Engineer: The target is a baseplate assembly protein from Bacillota, possibly just one domain of it. The binder is a minibinder of 68 residues.
Target sequence: MSYQRARERQSRQDNYNTSELGNVTSSGKEINAIGLGEYREVPLIAPFGIRWNPPSGASVQLIKNWSMGSNIVAVGTIVDEEIEPGEVELYSQGGAKIQLKNDGTVIINEHFKINPDGSTERI
Starting binder sequence: GNEIEYRTKEELFEVLKEKLDELAEEDPEGAIRLIKNLKRYQEYTPFTKEQIEEMSKRVDKKIAEASQ

Predicted structure:
Amino acid sequence: MSYQRARERQSRQDNYNTSELGNVTSSGKEINAIGLGEYREVPLIAPFGIRWNPPSGASVQLIKNWSMGSNIVAVGTIVDEEIEPGEVELYSQGGAKIQLKNDGTVIINEHFKINPDGSTERI
Amino acid sequence: GNEIEYRTKEELFEVLKEKLDELAEEDPEGAIRLIKNLKRYQEYTPFTKEQIEEMSKRVDKKIAEASQ
Repeated sequence: MSYQRARERQSRQDNYNTSELGNVTSSGKEINAIGLGEYREVPLIAPFGIRWNPPSGASVQLIKNWSMGSNIVAVGTIVDEEIEPGEVELYSQGGAKIQLKNDGTVIINEHFKINPDGSTERI
Repeated sequence: GNEIEYRTKEELFEVLKEKLDELAEEDPEGAIRLIKNLKRYQEYTPFTKEQIEEMSKRVDKKIAEASQ
């Protein structure tokens, strides 16, 4: 078995890897990340209506888009804080947050509460 | 599309050390976060625990130098 065939097998295995974990090395409109390779100008994917910008050092899930060759995109970050099963939270690095709680309340910045009946409380 | 640069594991290690030097000076929180995540998810990285510890010490030293 030749050295060239061993290299070809390694290259094919790398091409079959459709996803990997990476780390953000530069934030922005498009990010730079390092994982099993060095990736620049990586687009951020989100549902329409949501924009996000992971800070440097964040662990991101990277997905290769085979329909356009070796294109790679970032689809999310590893969740690094525990919340109750069934709940949803939007947050920023600076500590602002909107929490959708299992009891049907919405809590904004841990100090403003919207009850299921629409009433509000300062907490 | 993107710019993808294929590198050996050794080359990736050198590249990341340079990026960490830059982050330690410009965004020390980002450098610390990067090291934390490399340690937490080490098995998903191309780096050994020893390499990650080397990078961690490098970041700590660079941050200390920037604070002088």
How does the starting design sit?

Analyst: Everything here, from the poses to the binding effects, is predicted in silico; nothing has been measured. In the modelled complex, the binder's opening loop runs beside the target's loop from Gly37 to Glu41. Binder Glu3 and Glu5 pair backbone to backbone with target Arg40 and Glu38, and binder Arg7 forms a salt bridge with Glu38. Asn2 and Ile4 reach target Ile72. Helix 1 sets Leu12 and Leu16 against target Ile34, with Lys19 on Thr25 and Leu23 on Ser56. Helix 2 covers the target strands: Arg33 and Asn37 bond to the backbone of Ser56 and Gly57, Leu34 packs on Asn23, and Tyr41 and Tyr44 pack on Leu21. There are awkward spots too, since binder Glu3 lies close to target Glu41, and binder Glu5 close to target Glu38.

Engineer: The first variant carries four substitutions: asparagine 2 to tryptophan, arginine 33 to glutamine, arginine 40 to lysine and tyrosine 41 to phenylalanine. How does it compare with the template?

Analyst: It ranks far worse, so the template stays. The model finds no placement it can trust, so there are no new contacts to read. In the template, Asn2 bonds to the backbone of target Glu41 and Ile72, Arg33 bonds to Gln93 and the backbone of Ser56, and Tyr41 packs on Leu21, Ser59 and Ile78; Arg40 only grazes Asp80. Swapping Arg33 for a shorter, uncharged side chain may contribute, but the four changes can't be separated.

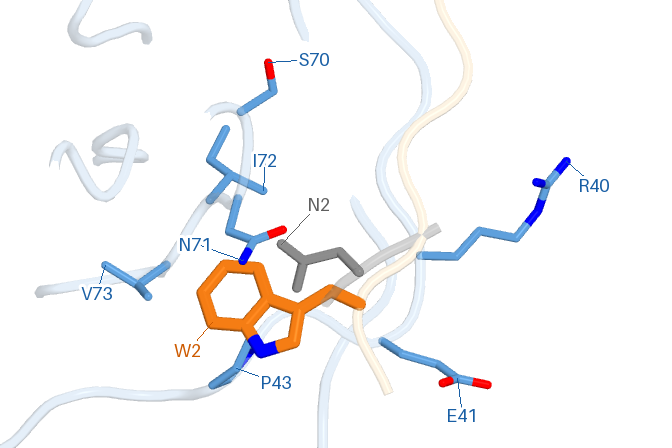
Asparagine 2 to tryptophan, with the old side chain in gray, the new one in orange and the target's Arg40, Glu41, Pro43, Ser70, Asn71, Ile72 and Val73 in blue. Each close-up shows one of several predicted models, with close polar atoms joined by dashes; the discussion ignores those that don't recur across predictions.

Engineer: Next, asparagine 2 to glutamine, isoleucine 4 to phenylalanine, arginine 7 to phenylalanine and leucine 16 to methionine, all together?

Analyst: This variant is less likely to bind, by the model, and is set aside. Gln2 keeps its bond to the backbone of target Ile72 but loses the one to Glu41. Phe4 keeps Tyr39 and gives up Ser70 and Ile72. Phe7 rests on Glu38, where Arg7 had a salt bridge, while Met16 still covers Ile34. Losing a positive charge beside an acidic residue is a plausible part of the cost.

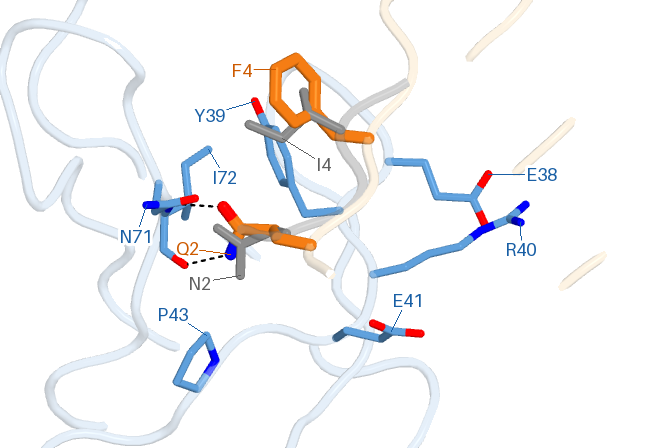
Asparagine 2 to glutamine and isoleucine 4 to phenylalanine, near the target's Glu38, Tyr39, Arg40, Glu41, Pro43, Asn71 and Ile72.

Engineer: What about glutamate 5 to proline, leucine 12 to tyrosine, asparagine 37 to aspartate and tyrosine 41 to histidine?

Analyst: Together they are predicted to diminish binding, and the template is unchanged. Pro5 loses the backbone pairing with target Glu38, and neighbouring Glu3 loses both its pairing and its salt bridge with Arg40. Tyr12 shifts off Ile34 and Gly37 onto Gly35 and Leu36. Asp37 trades the backbone of Gly57 for Asn23 and the backbone of Ser59, and His41 keeps only Ile78. Proline lacks the backbone hydrogen other residues offer, so it probably suits this paired loop poorly.

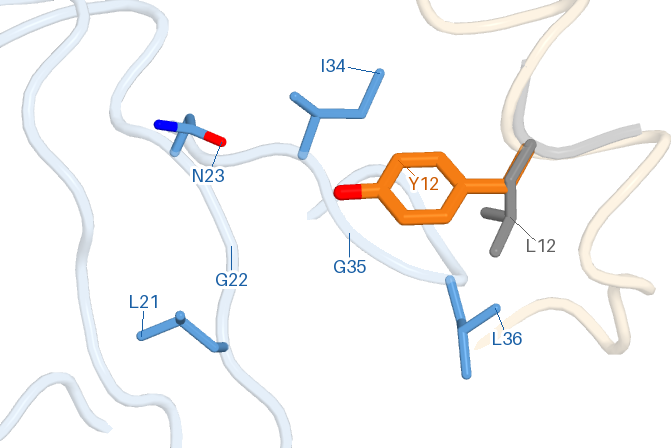
Leucine 12 to tyrosine, with the old binder laid onto the new pose, near the target's Leu21, Gly22, Asn23, Ile34, Gly35 and Leu36.

Engineer: And asparagine 37 to tyrosine with proline 46 to threonine?

Analyst: The pair underperforms the template in silico and isn't kept. On helix 2, Tyr37 swaps the bond to the backbone of target Gly57 for contact with Ala58 and a hydrogen bond to Asp80. Binder Lys36 also gains a salt bridge with Asp80. Against that, Thr46 keeps Leu36 but not Gly35, and Tyr41 comes away from Ser59. The new polar contacts apparently don't repay what is lost, though which substitution matters more is unclear.

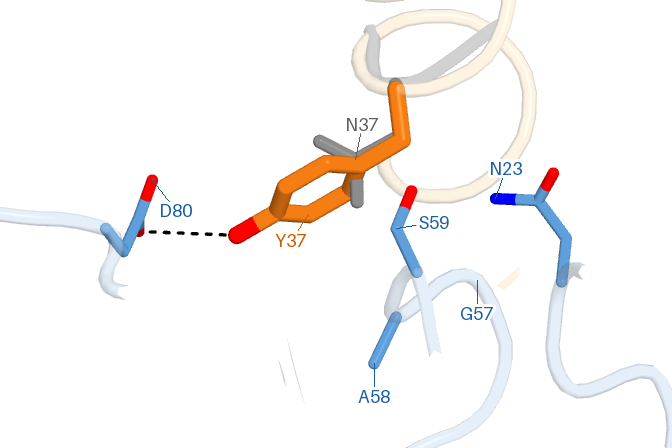
Asparagine 37 to tyrosine, near the target's Asn23, Gly57, Ala58, Ser59 and Asp80.

Engineer: Now a single substitution in the opening loop: glutamate 5 to phenylalanine.

Analyst: It outperforms the template in silico and becomes the new template. Phe5 keeps the backbone pairing with target Glu38 and now packs on Glu38 and Arg40. Some contacts go: Asn2 no longer bonds to the backbone of Glu41, and Glu3 loses its salt bridge with Arg40. The likely gain is that a negative charge no longer faces Glu38, with an aromatic surface in its place.

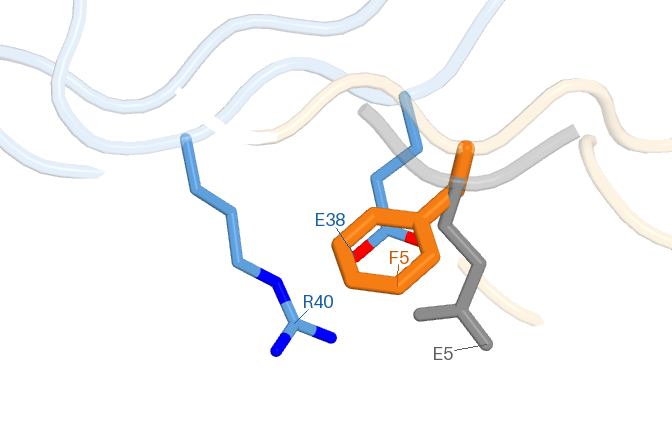
Glutamate 5 to phenylalanine, near the target's Glu38 and Arg40.

Engineer: With Phe5 in place, take isoleucine 4 to histidine, arginine 7 to serine, arginine 33 to tryptophan and tyrosine 44 to tryptophan.

Analyst: The variant is predicted to bind more weakly, so the Phe5 template stands. His4 holds on to target Tyr39 and Ser70 but drops Gly69 and Ile72. Ser7 has no salt bridge with Glu38. Trp33 packs on Gly57 and Asp80 but gives up its bonds to Gln93 and the backbone of Ser56, while Trp44 stays on Leu21. Two positive charges have gone, which may hurt against a site with exposed acids.

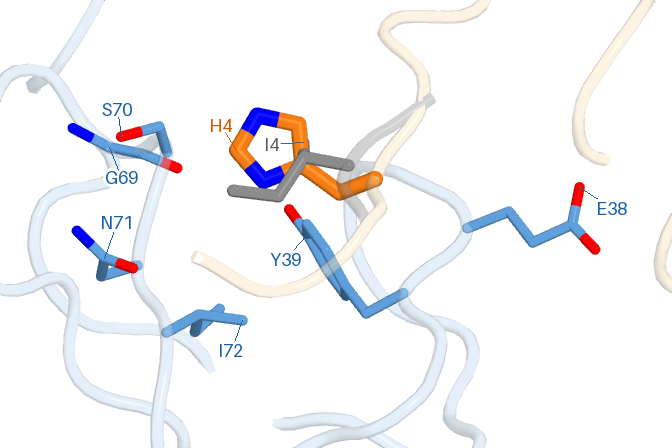
Isoleucine 4 to histidine, near the target's Glu38, Tyr39, Gly69, Ser70, Asn71 and Ile72.

Engineer: Then glutamate 3 to leucine with leucine 16 to serine?

Analyst: That combination ranks far worse, and neither change is carried forward. Leu3 keeps the backbone pairing with target Arg40 and packs on it as well. On helix 1, Ser16 only brushes Ile34, which Leu16 had covered. A small polar residue is a poor substitute for leucine against isoleucine, so position 16 is a reasonable suspect, though the pair was never split.

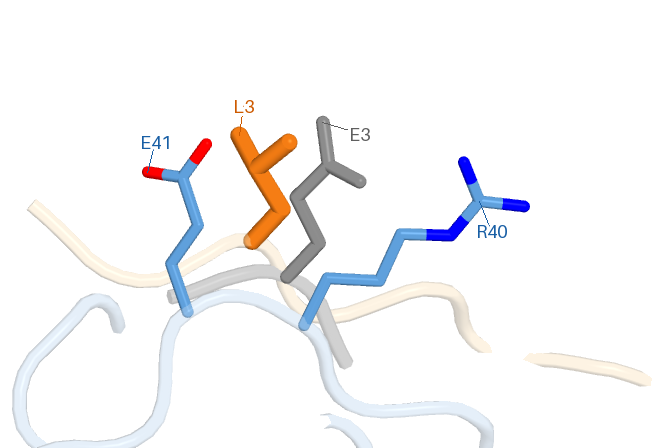
Glutamate 3 to leucine, near the target's Arg40 and Glu41.

Engineer: Leucine 38 to phenylalanine, alone, on helix 2?

Analyst: The model makes it less likely to bind, and Leu38 stays. Leu38 merely grazes target Asn23; Phe38 grazes Asn23 and Ile34, while binder Phe47 loses its contact with Ile34. The larger ring may crowd its surroundings, but the contacts don't settle the matter.

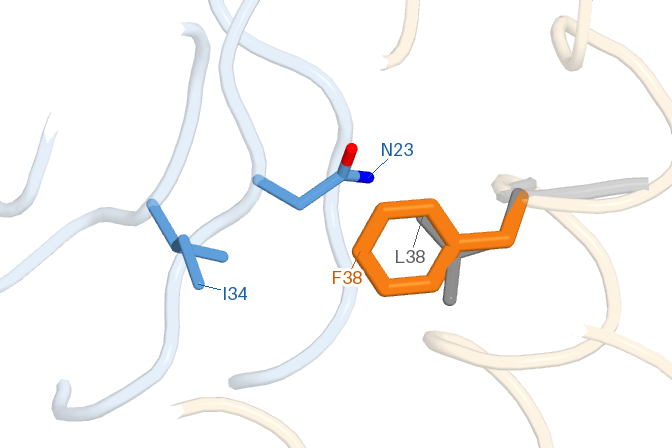
Leucine 38 to phenylalanine, near the target's Asn23 and Ile34.

Engineer: Phenylalanine 5 to glutamine and asparagine 37 to threonine, then.

Analyst: Predicted binding drops sharply, so Phe5 and Asn37 remain. No reliable pose emerges, and the new side chains can't be judged by contact. What they replace is clear: Phe5 packs on target Glu38 and Arg40, and Asn37 bonds to the backbone of Gly57. Glutamine removes the charge of the original glutamate but offers no aromatic face, which may be why it doesn't stand in for Phe5.

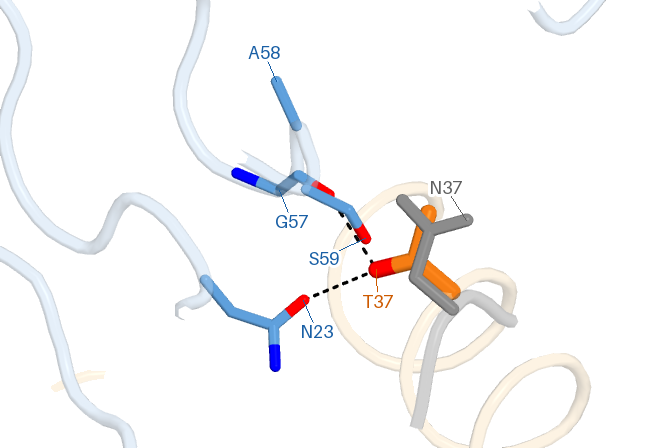
Asparagine 37 to threonine, near the target's Asn23, Gly57, Ala58 and Ser59.

Engineer: Four at once: glutamate 3 to glutamine, valine 15 to tyrosine, arginine 33 to aspartate and leucine 34 to histidine.

Analyst: This one ranks far worse, with no dependable pose, and the template holds. In it, Val15 packs on target Ile34, Leu34 packs on Asn23 and Gly57, and Arg33 packs on Pro55 and Gly57 while bonding to Gln93 and the backbone of Ser56. Reversing the charge at 33 and placing a polar ring at 34 both look unfavorable, but the blame can't be divided.

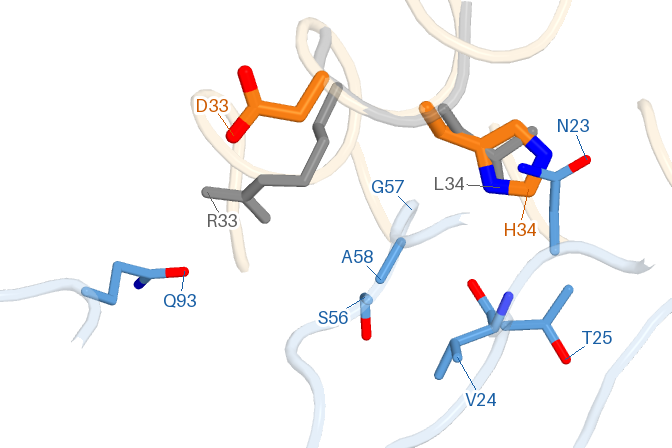
Leucine 34 to histidine and arginine 33 to aspartate, with the variant laid onto the earlier design's pose, near the target's Asn23, Val24, Thr25, Ser56, Gly57, Ala58 and Gln93.

Engineer: Lysine 19 to tyrosine, by itself?

Analyst: It underperforms in silico, and Lys19 is retained. That isn't obvious from the contacts: Tyr19 still packs on target Thr25 and adds a bond to its backbone, and binder Glu11 picks up a salt bridge with target Arg7. The one listed loss is binder Phe47 leaving Ile34. The contacts alone don't explain the result.

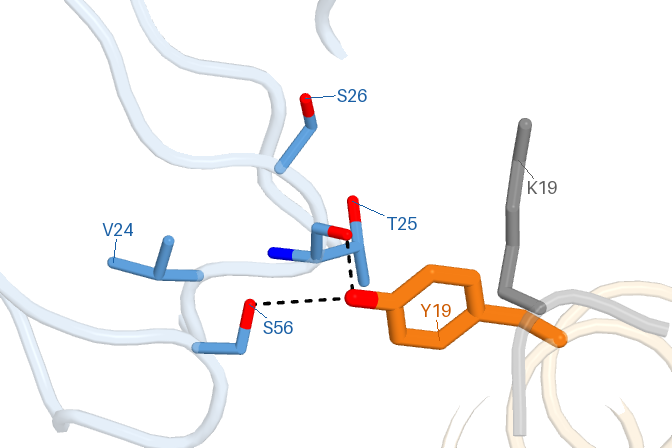
Lysine 19 to tyrosine, near the target's Val24, Thr25, Ser26 and Ser56.

Engineer: Tyrosine 6 to phenylalanine together with leucine 23 to threonine?

Analyst: The pair ranks worse, and both original residues stay. Tyr6, in the opening loop, packs on target Asn15; Phe6 has no lasting contact. Leu23, on helix 1, packs on Ser56, whereas Thr23 only skims Thr25 and Ser56. Losing the tyrosine's hydroxyl beside a polar residue and shrinking the leucine could each cost something.

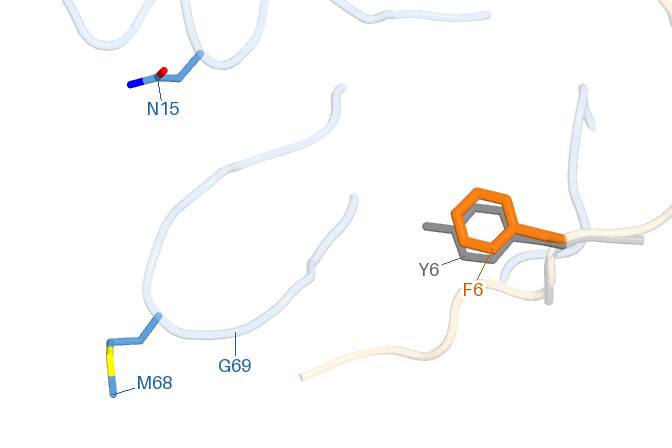
Tyrosine 6 to phenylalanine, near the target's Asn15, Met68 and Gly69.

Engineer: Glutamate 3 to lysine, with valine 15 to leucine.

Analyst: The two are predicted to boost binding, and both enter the template. Lys3 keeps the backbone pairing with target Arg40, bonds to the backbone of Glu41 and packs on Pro43 and Ile72. Leu15 stays on Ile34 and also reaches Glu38. Asn2 gives up its contacts with Glu41 and the backbone of Ile72, and Phe47 leaves Ile34. A positive charge probably suits the space near Glu41 better than a negative one, but the gain belongs to the pair.

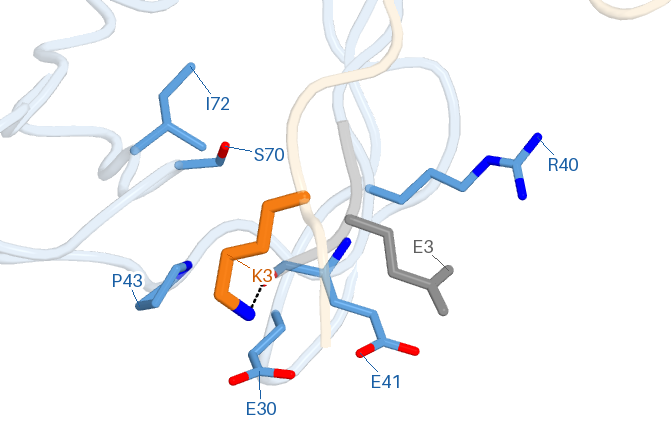
Glutamate 3 to lysine, near the target's Glu30, Arg40, Glu41, Pro43, Ser70 and Ile72.

Engineer: From that template: lysine 3 to serine, leucine 12 to asparagine, glutamate 29 to phenylalanine and leucine 38 to methionine.

Analyst: It is far less likely to bind, by the model, which gives no credible pose. Lys3 and Leu12 therefore stay, along with Glu29 and Leu38. Two of the replaced residues do real work in the template: Lys3 at Glu41, Pro43 and Ile72, and Leu12 on Leu36 and Gly37. Glu29 and Leu38 just touch Gln93 and Asn23. Losing lysine's reach and leucine's greasy surface may both matter.

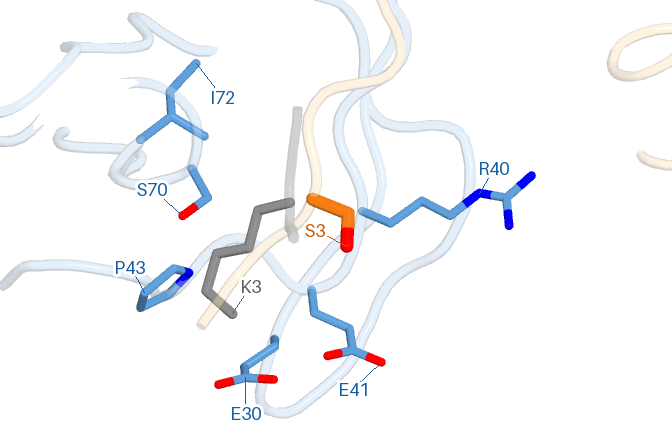
Lysine 3 to serine, near the target's Glu30, Arg40, Glu41, Pro43, Ser70 and Ile72.

Engineer: Glutamate 11 to aspartate, leucine 15 to glutamate, aspartate 27 to glutamate and arginine 33 to tryptophan?

Analyst: Another variant that ranks far worse; the template doesn't move. Asp11 loses the salt bridge to target Arg7. Glu15 sits on Glu38 with like charges close together, and no longer covers Ile34. Glu27 gains a bond to Ser56, but Trp33 loses those to Gln93 and the backbone of Ser56. Lys3 also lets go of Glu41, Pro43 and Ile72. The repulsion at Glu38 is a likely contributor among several.

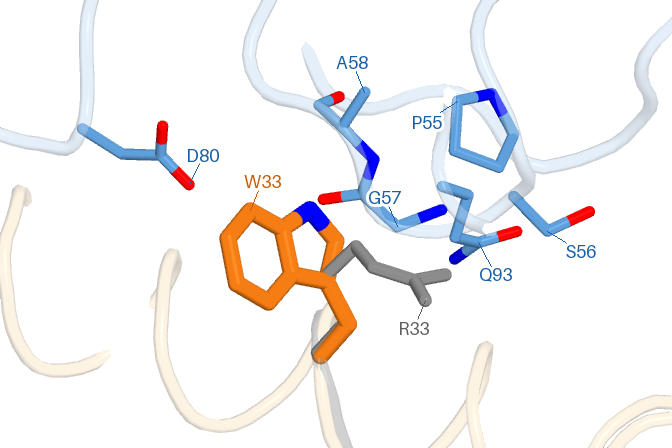
Arginine 33 to tryptophan, near the target's Pro55, Ser56, Gly57, Ala58, Asp80 and Gln93.

Engineer: Leucine 12 to isoleucine, leucine 15 to serine, leucine 38 to glutamine and tyrosine 44 to methionine.

Analyst: Predicted binding is much weaker, and none of the four is kept. Ile12 holds target Gly37 but not Leu36. Ser15 gains a bond to Glu38 and loses Ile34. Gln38 bonds to Asn23, and Met44 stays on Leu21. Trading greasy cover on helix 1 for polar contact seems a poor exchange, though four changes are tangled here.

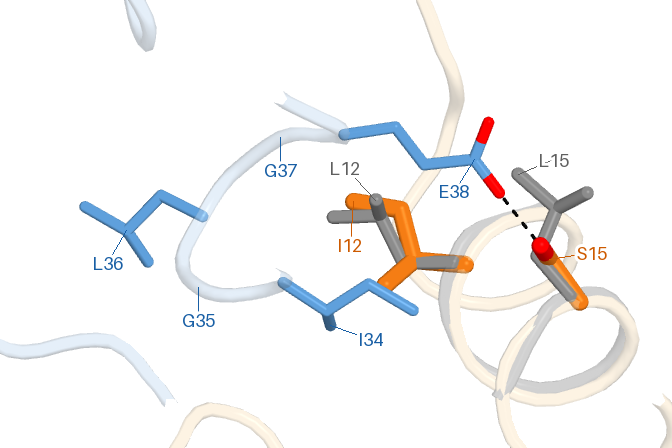
Leucine 12 to isoleucine and leucine 15 to serine, near the target's Ile34, Gly35, Leu36, Gly37 and Glu38.

Engineer: Leucine 12 to asparagine, this time on its own?

Analyst: Alone, it still ranks far worse, so Leu12 stays. Asn12 bonds to the backbone of target Gly35 and Leu36 and touches Gly37, but no longer packs on Leu36; binder Tyr41 also leaves Ser59. The likeliest reading is that this spot rewards a greasy side chain, and hydrogen bonds don't make up for losing it.

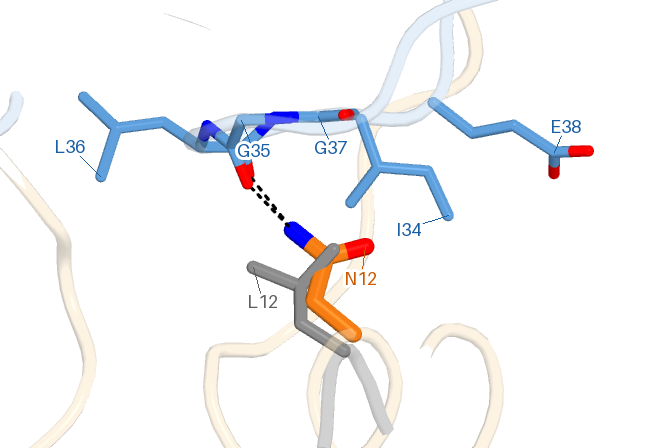
Leucine 12 to asparagine, near the target's Ile34, Gly35, Leu36, Gly37 and Glu38.

Engineer: Arginine 7 to alanine, leucine 15 to tryptophan, leucine 23 to alanine and arginine 33 to leucine.

Analyst: The result is far worse in silico, again without a pose to rely on, and the template is untouched. It gives up Arg7's salt bridge with target Glu38, Leu15's cover of Ile34, Leu23's contact with Ser56, and Arg33's bonds to Gln93 and the backbone of Ser56. Removing two positive charges is a plausible factor, but not a proven one.

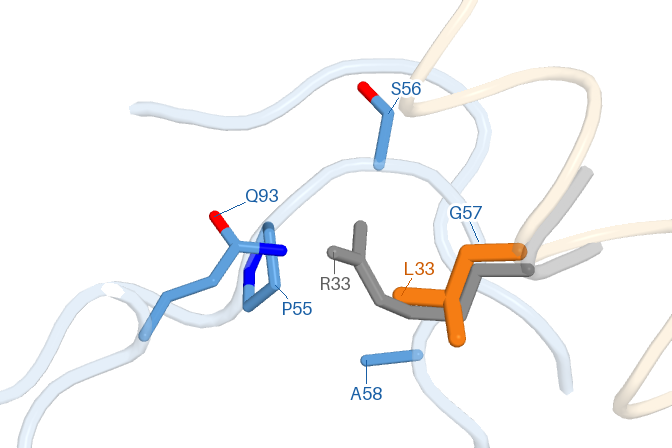
Arginine 33 to leucine, near the target's Pro55, Ser56, Gly57, Ala58 and Gln93.

Engineer: Glycine 1 to serine, leucine 16 to methionine, arginine 40 to lysine and tyrosine 44 to glutamine?

Analyst: This variant is predicted to bind more tightly, and all four substitutions join the template. The contacts hardly change: Ser1 has no steady contact, as with Gly1, Met16 stays on target Ile34, Lys40 grazes Asp80 as Arg40 did, and Gln44 remains on Leu21. Nothing there accounts for the gain, and no single change can claim it.

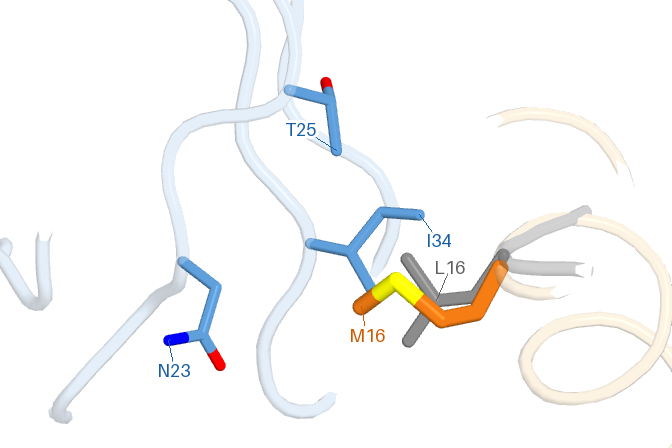
Leucine 16 to methionine, near the target's Asn23, Thr25 and Ile34.

Engineer: Which design comes out on top overall?

Analyst: That last one. It carries Ser1, Lys3, Phe5, Leu15, Met16, Lys40 and Gln44, and ranks far better than the starting design, with a confident predicted interface. Whether it really binds is unknown.
Final binder sequence: SNKIFYRTKEELFELMKEKLDELAEEDPEGAIRLIKNLKKYQEQTPFTKEQIEEMSKRVDKKIAEASQ

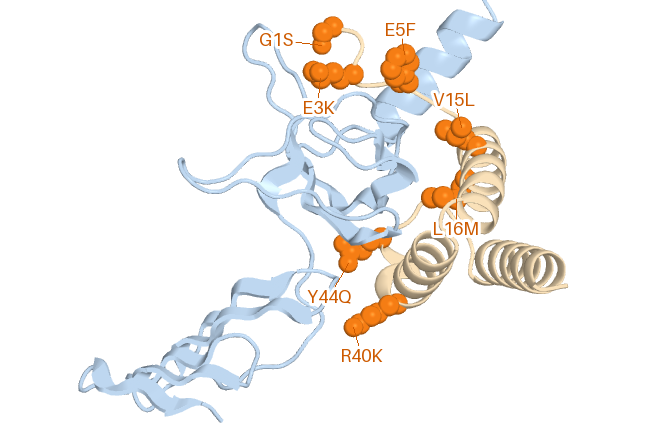
The whole final complex, target in pale blue and binder in pale orange, with the side chains that differ from the start as orange spheres.

Engineer: So what does this target want from a binder?

Analyst: The predictions favor an opening loop that pairs along target Glu38 and Arg40 without bringing negative charge to the acids there. Phenylalanine at 5 is the clearest gain, since it was tried alone. Lysine at 3 looks good beside Glu41, though it arrived with Leu15. Arginine at 7 matches Glu38, and every variant that removed it ranks worse, always alongside other changes.

On helix 1, the predictions favor greasy side chains facing Ile34 and Leu36. Leucine at 12 has the firmest support, because asparagine fails there alone. Leucine at 15 and leucine or methionine at 16 fit the same pattern; serine at either does badly, but only in combinations.

On helix 2, keep arginine at 33, where glutamine, tryptophan, aspartate and leucine all sit in losing variants, and asparagine at 37, which bonds to the backbone of Gly57. Leucine at 34 and tyrosine at 41 look worth keeping on thinner evidence. Position 44 seems more forgiving, as glutamine sits in the best design.

What to avoid, then, is acid near Glu38 or Glu41, polar replacements for the leucine at 12, and the loss of arginine at 7 or 33. An added hydrogen bond is no guarantee either: tyrosine at 19 and asparagine at 12 each gain one or more, yet both rank worse.